# Shaping a nanobody against a bacterial PilZ domain protein

Our target, a bacterial PilZ domain-containing protein: MSQERRIYPRAKMKWPVIVKTDEGSMDGVTSDVTPNGVFIHCQKPLRLNMVFEMAISIPNSEHSITAKAEVVWSNRWGPDDEISPRGMGVRFVNISSEARKFIARAAMNNLKSKEVAPELLQTLQTLVIEIDETKSQAA

Our starting binder, a nanobody: QVQLQESGGGLVQAGGSLRLSCAASGNISSSDSMGWYRQAPGKEREFVAAIIPELGNLYADSVKGRFTISRDNAKNTVYLQMNSLKPEDTAVYYCASGDGDYWGQGTQVTVSS

We number sequentially along each chain, without an antibody scheme. Every structure and every change in binding here comes from computer prediction, with nothing measured in the lab.

The site is a set of strands with flanking loops. The binder's CDR2 lies across the target's F39, V72 and W73, while CDR3 reaches toward the target's R47, L48 and R76. We compare each candidate with the best so far, our working design.

## S33L

The binder bearing S33L is predicted to underperform the working design. In CDR1, S33 hydrogen-bonds to the backbone of the target's V72. Leucine has no hydroxyl to do that, which may be why the model finds no reliable pose.

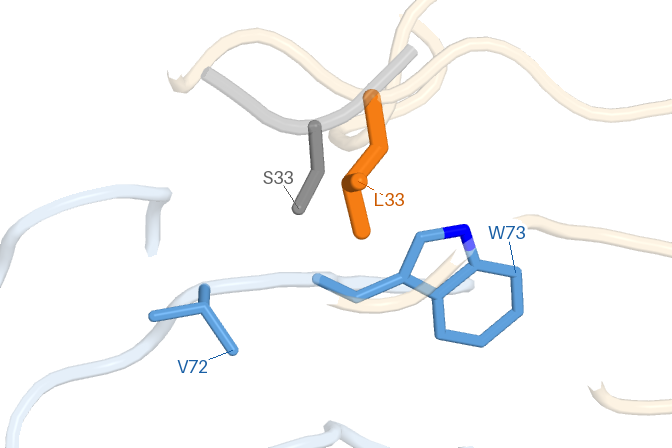
S33L beside the target's V72 and W73, with the old side chain gray, the new one orange and target residues blue. The close-ups each come from a single predicted structure, whose polar contacts are dashed; only those that persist from model to model count as bonds in the text.

## E54D and G98A

With E54D and G98A, predicted binding holds steady. In CDR2, the shorter aspartate gives up the target's V72 but forms a salt bridge with its R91. In CDR3, alanine turns glancing contacts into packing against the target's L48 and W73 and a backbone bond with S74. Gains and losses may cancel, and we keep neither mutation.

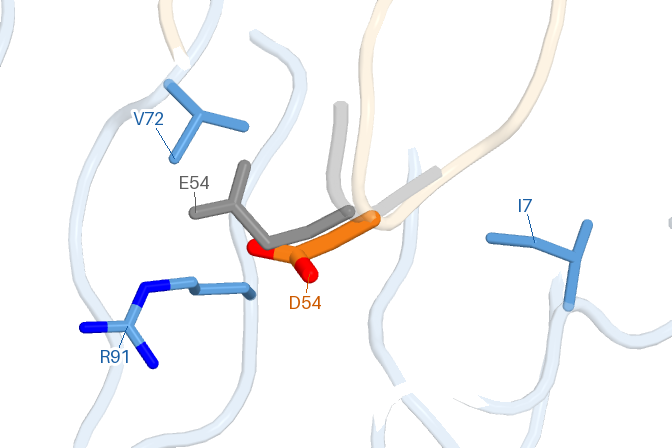
E54D with the target's I7, V72 and R91.

## L55I

L55I on the binder sends predicted binding sharply down. This CDR2 leucine nestles among the target's N36, G37, F39, V72, G89 and V90. Isoleucine is just as hydrophobic but branches closer to the backbone, and it yields no convincing pose. Shape seems to matter here.

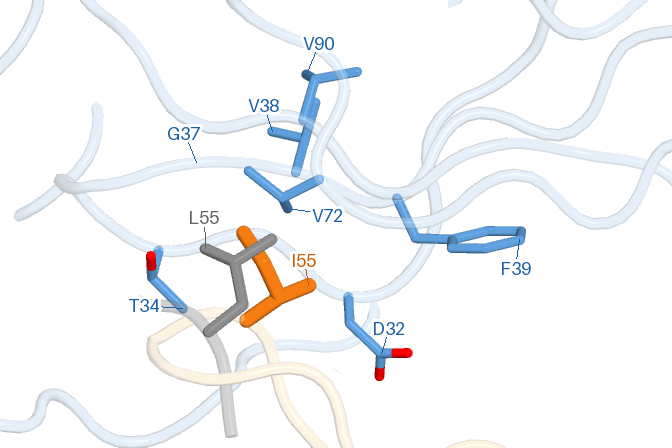
L55I among target residues including G37, F39, V72 and V90.

## D99T

For D99T, predicted binding to the target is lower. D99, in CDR3, rests against the target's L48 and bonds through its backbone to R76. With threonine the pose becomes uncertain, perhaps because a negative charge suits the nearby arginines.

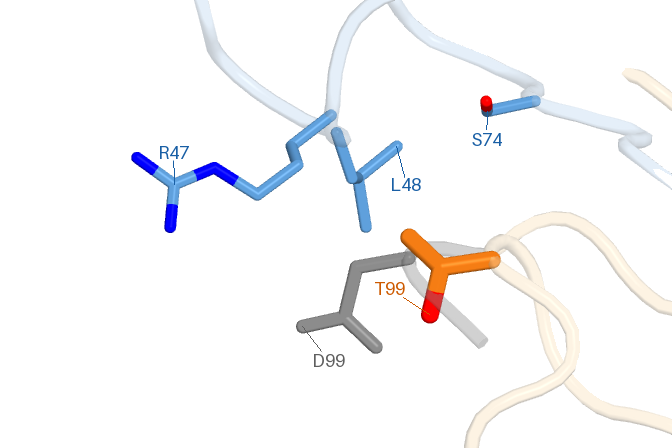
D99T near the target's R47, L48 and S74.

## G100Y

The binder bearing G100Y falls short of the working design in the prediction. This CDR3 glycine only grazes the target's R76 and W77. Tyrosine gives no dependable pose, so we can only suspect that a rigid ring fits poorly.

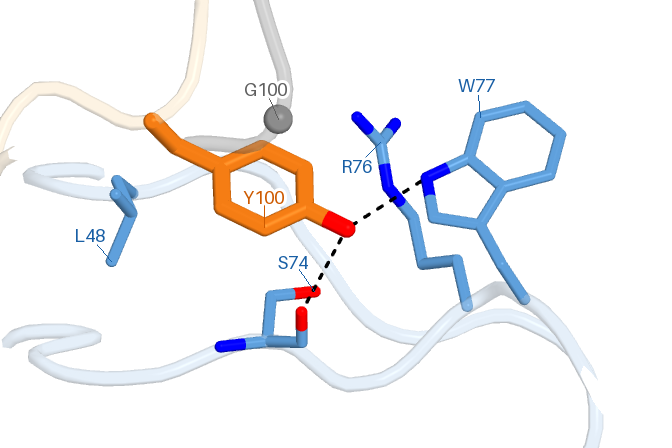
G100Y with the target's L48, S74, R76 and W77.

## G98L and D101G

With G98L and D101G, modelled binding weakens greatly. Leucine adds bulk where glycine skims the target's L48, W73 and S74, while D101G removes the acid that pairs with the target's R47. No trustworthy pose emerges, and this pair alone cannot separate the two effects.

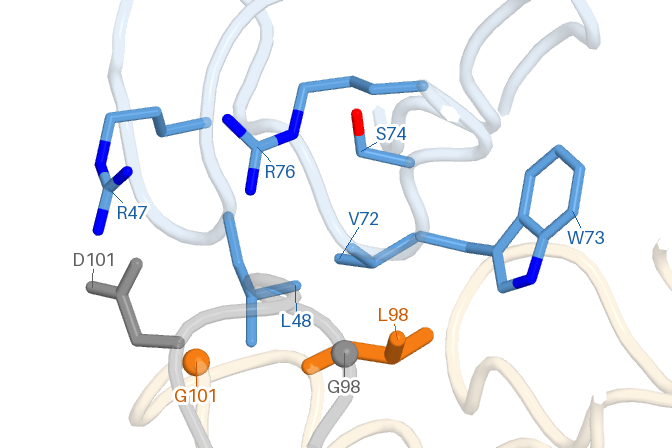
G98L and D101G laid onto the earlier design's pose, near the target's R47, L48, W73 and S74.

## G98L

G98L alone on the binder also takes predicted binding far down, again without a settled pose. So leucine is enough to do the damage, even with D101 intact. Since alanine was accommodated earlier, we infer that there is room only for something small.

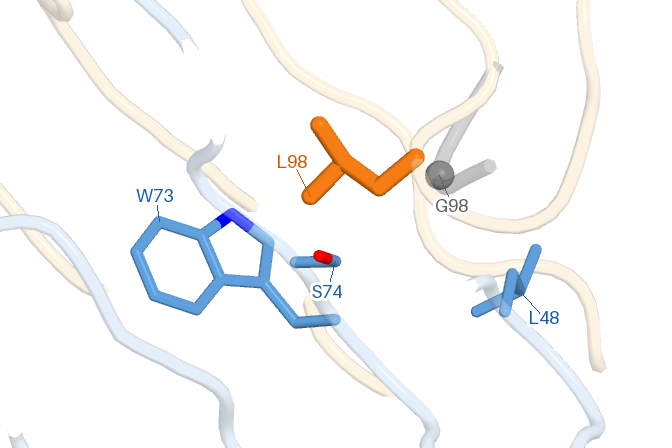
G98L laid onto the earlier design's pose, beside the target's L48, W73 and S74.

## S33T and G100F

For S33T with G100F, computed binding is much lower. Threonine keeps a hydroxyl but adds a methyl beside the target's V72, and phenylalanine brings another ring toward its R76 and W77. The model cannot place this binder with confidence, and either mutation could be responsible.

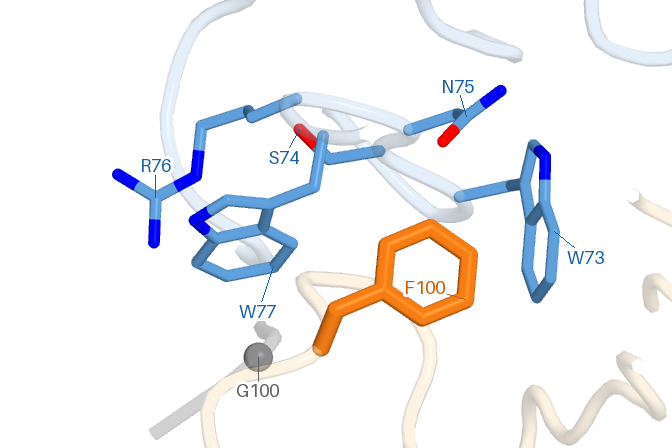
G100F beside the target's W73 through W77.

## D32K

The binder bearing D32K is predicted to outperform the working design. The CDR1 aspartate has no lasting contact, and the lysine merely brushes the target's N49. Elsewhere, the binder's G56 gains a backbone hydrogen bond to the target's R10. These contacts explain little, though the reversed charge may help. We carry D32K forward.

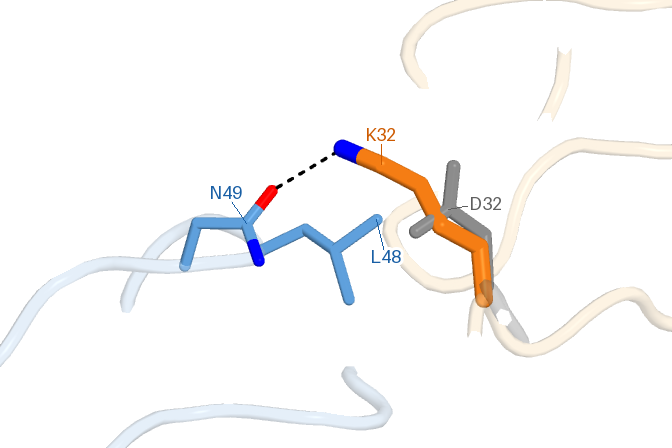
D32K near the target's L48 and N49.

## L55A and N57E

With L55A and N57E, predicted binding weakens severely. Both original CDR2 residues bond through their backbones to the target's R10. Alanine removes most of the side chain that packs against the target's G37, F39 and V72, while glutamate adds a charge. The pose is unresolved, and we cannot divide the blame.

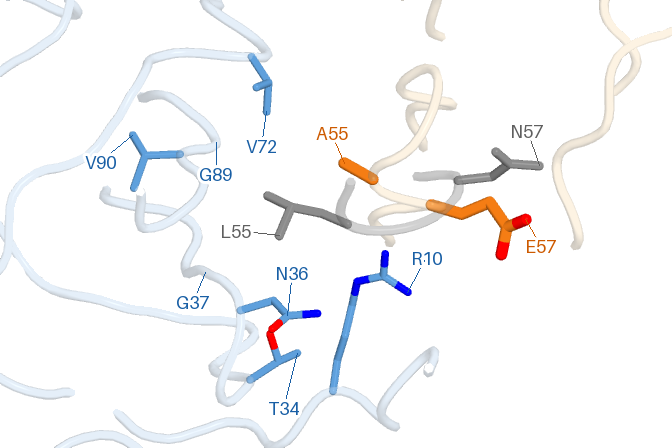
L55A and N57E with target residues including R10, G37 and V72.

## I52P

I52P on the binder brings modelled binding down. This CDR2 isoleucine touches the target's F39, V72 and W73, whereas proline retains only F39. The binder's P53 picks up V72, but E54 loses its packing and L55 its bond to the target's R10. Proline probably reshapes the loop.

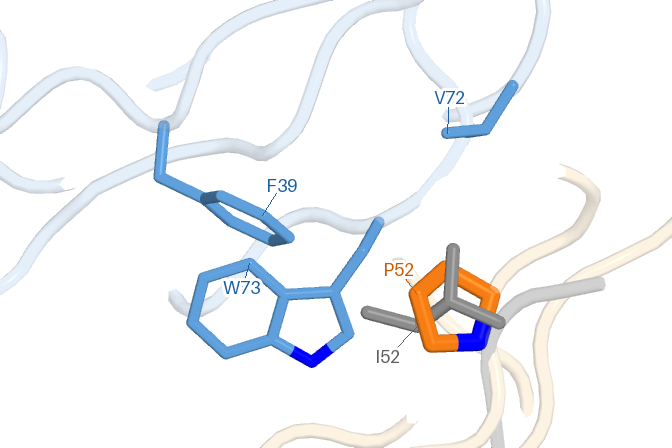
I52P against the target's F39, V72 and W73.

## K32D and G98A

For K32D with G98A, predicted binding is lower. Alanine again packs against the target's L48 and W73, keeping the backbone bond to S74 that glycine now makes. But the restored aspartate loses touch with the target's N49, and CDR2 sheds some packing. Undoing the helpful lysine is a plausible cause, so K32 stays.

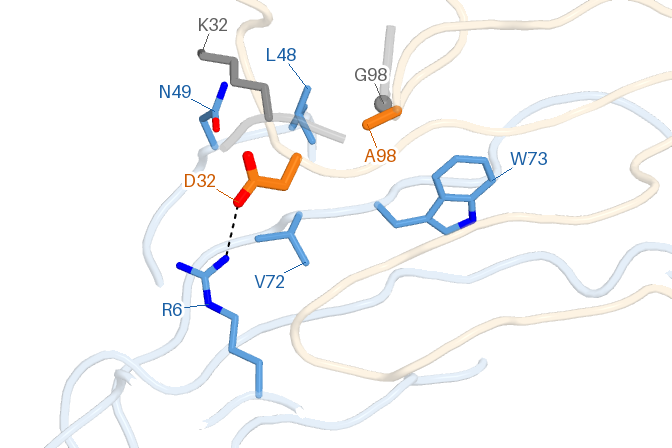
G98A and K32D near the target's L48, N49, V72 and W73.

## G56N and G100S

The binder bearing G56N and G100S is computed to trail the working design badly. G56 in CDR2 bonds through its backbone to the target's R10, and G100 lightly touches its W77. No clear pose results. CDR2 may need glycine's flexibility, but neither mutation is tested alone.

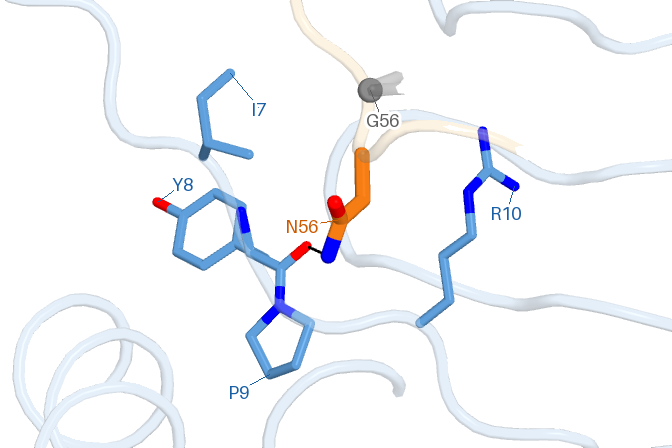
G56N alongside the target's I7, Y8, P9 and R10.

## L55G and G56Y

With L55G and G56Y, expected binding drops steeply. We lose the leucine's packing and crowd its neighbour with a ring, where both backbones bond to the target's R10. The model offers no firm pose, as with every replacement of L55 so far.

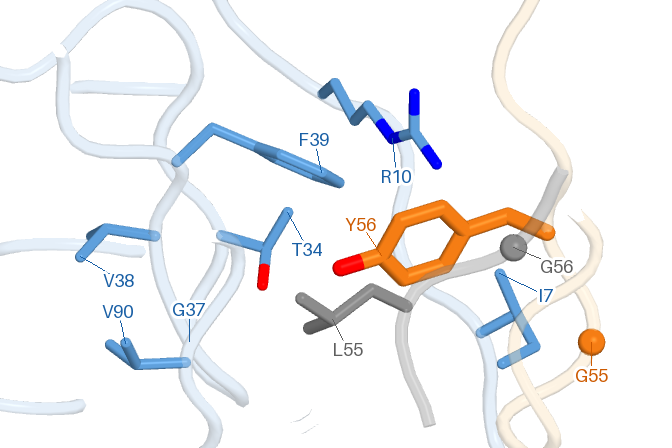
L55G and G56Y laid onto the earlier design's pose, near the target's R10, G37 and F39.

## G100Q

G100Q on the binder moves predicted binding up. Where glycine hardly reaches the target's W77, glutamine hydrogen-bonds to the backbone of R76, W77 and G78 and packs against the latter two. A long, flexible, polar side chain apparently reaches partners that rings or a short serine may not. Although the binder's L58 loses packing on the target's F39 and W73, we carry G100Q forward.

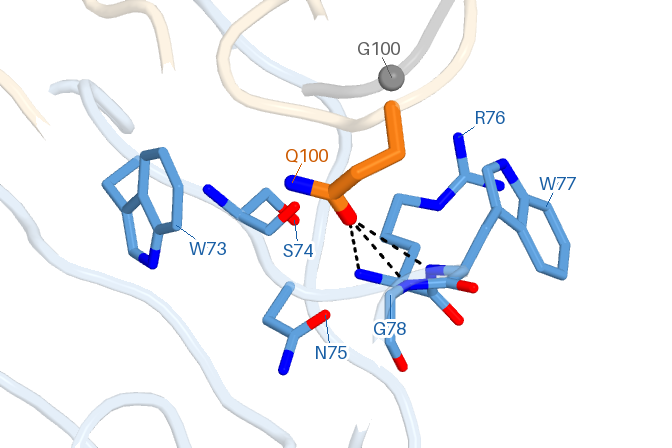
G100Q beside target residues including R76, W77 and G78.

## S33A

For S33A, modelled binding is far lower. Alanine packs against the target's W73 but cannot hydrogen-bond to the V72 backbone. Only the hydroxyl has gone, which strongly suggests that this bond matters.

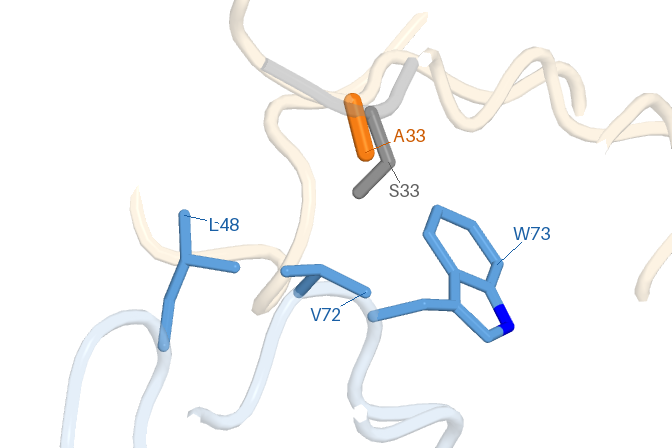
S33A with the target's L48, V72 and W73.

## P53L and L58W

The binder bearing P53L and L58W is predicted to beat the working design. Both sit in CDR2. P53 has no steady contact, but leucine packs against the target's V72 and R91. L58 makes only faint contacts, while tryptophan's broad ring covers the target's R10, D32 and F39.

Salt bridges also appear from binder K32 to target E70 and from binder E54 to target R5, though the binder's I52 and L55 let go of F39. We keep both mutations and cannot credit either separately.

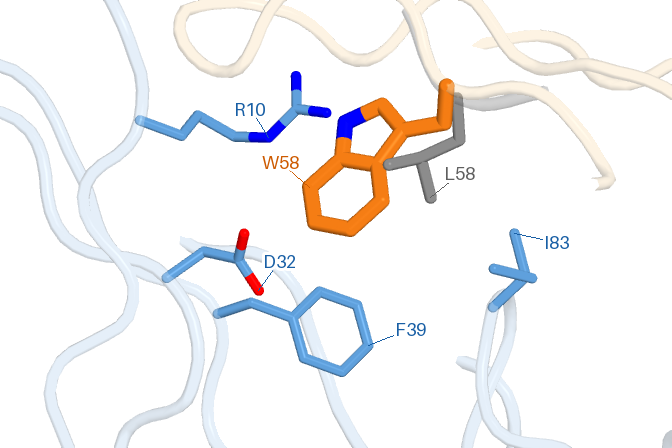
L58W with the target's R10, D32, F39 and I83.

## What this target wants

Our best design carries D32K, P53L, L58W and G100Q: QVQLQESGGGLVQAGGSLRLSCAASGNISSSKSMGWYRQAPGKEREFVAAIILELGNWYADSVKGRFTISRDNAKNTVYLQMNSLKPEDTAVYYCASGDQDYWGQGTQVTVSS

Its interface is modelled with confidence, and its predicted binding far exceeds that of the start.

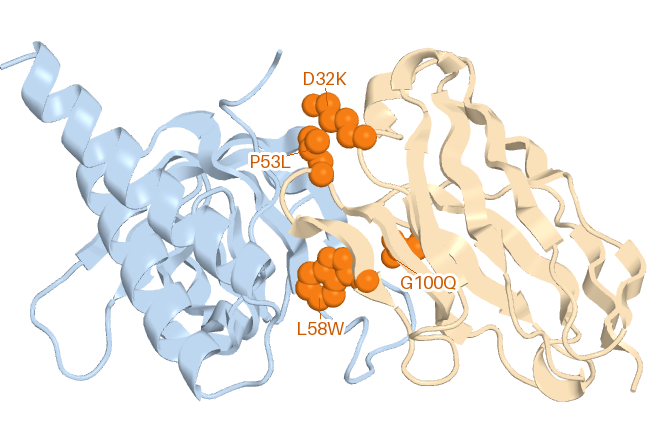
The whole final complex, with the target pale blue, the binder pale orange and side chains that differ from the start as orange spheres.

The predictions favor a hydrophobic core in which the binder's F47, A50 and I52 cover the target's W73, with leucine specifically at 55. As a pair, L53 and W58 extend that packing, while the CDR2 backbone bonds to the target's R10.

Around this core, they favor serine at binder position 33 for the target's V72 backbone, lysine at 32 near its E70, and an acid at 54 near its arginines. In CDR3, they favor a small residue at 98, aspartate at 99 and glutamine at 100, although the glutamine's contacts are not evident in the final model.

They disfavor replacing S33 or L55, proline at 52, leucine at 98 and aromatic rings at 100. Keeping G56 looks prudent, though it was only ever changed alongside another residue.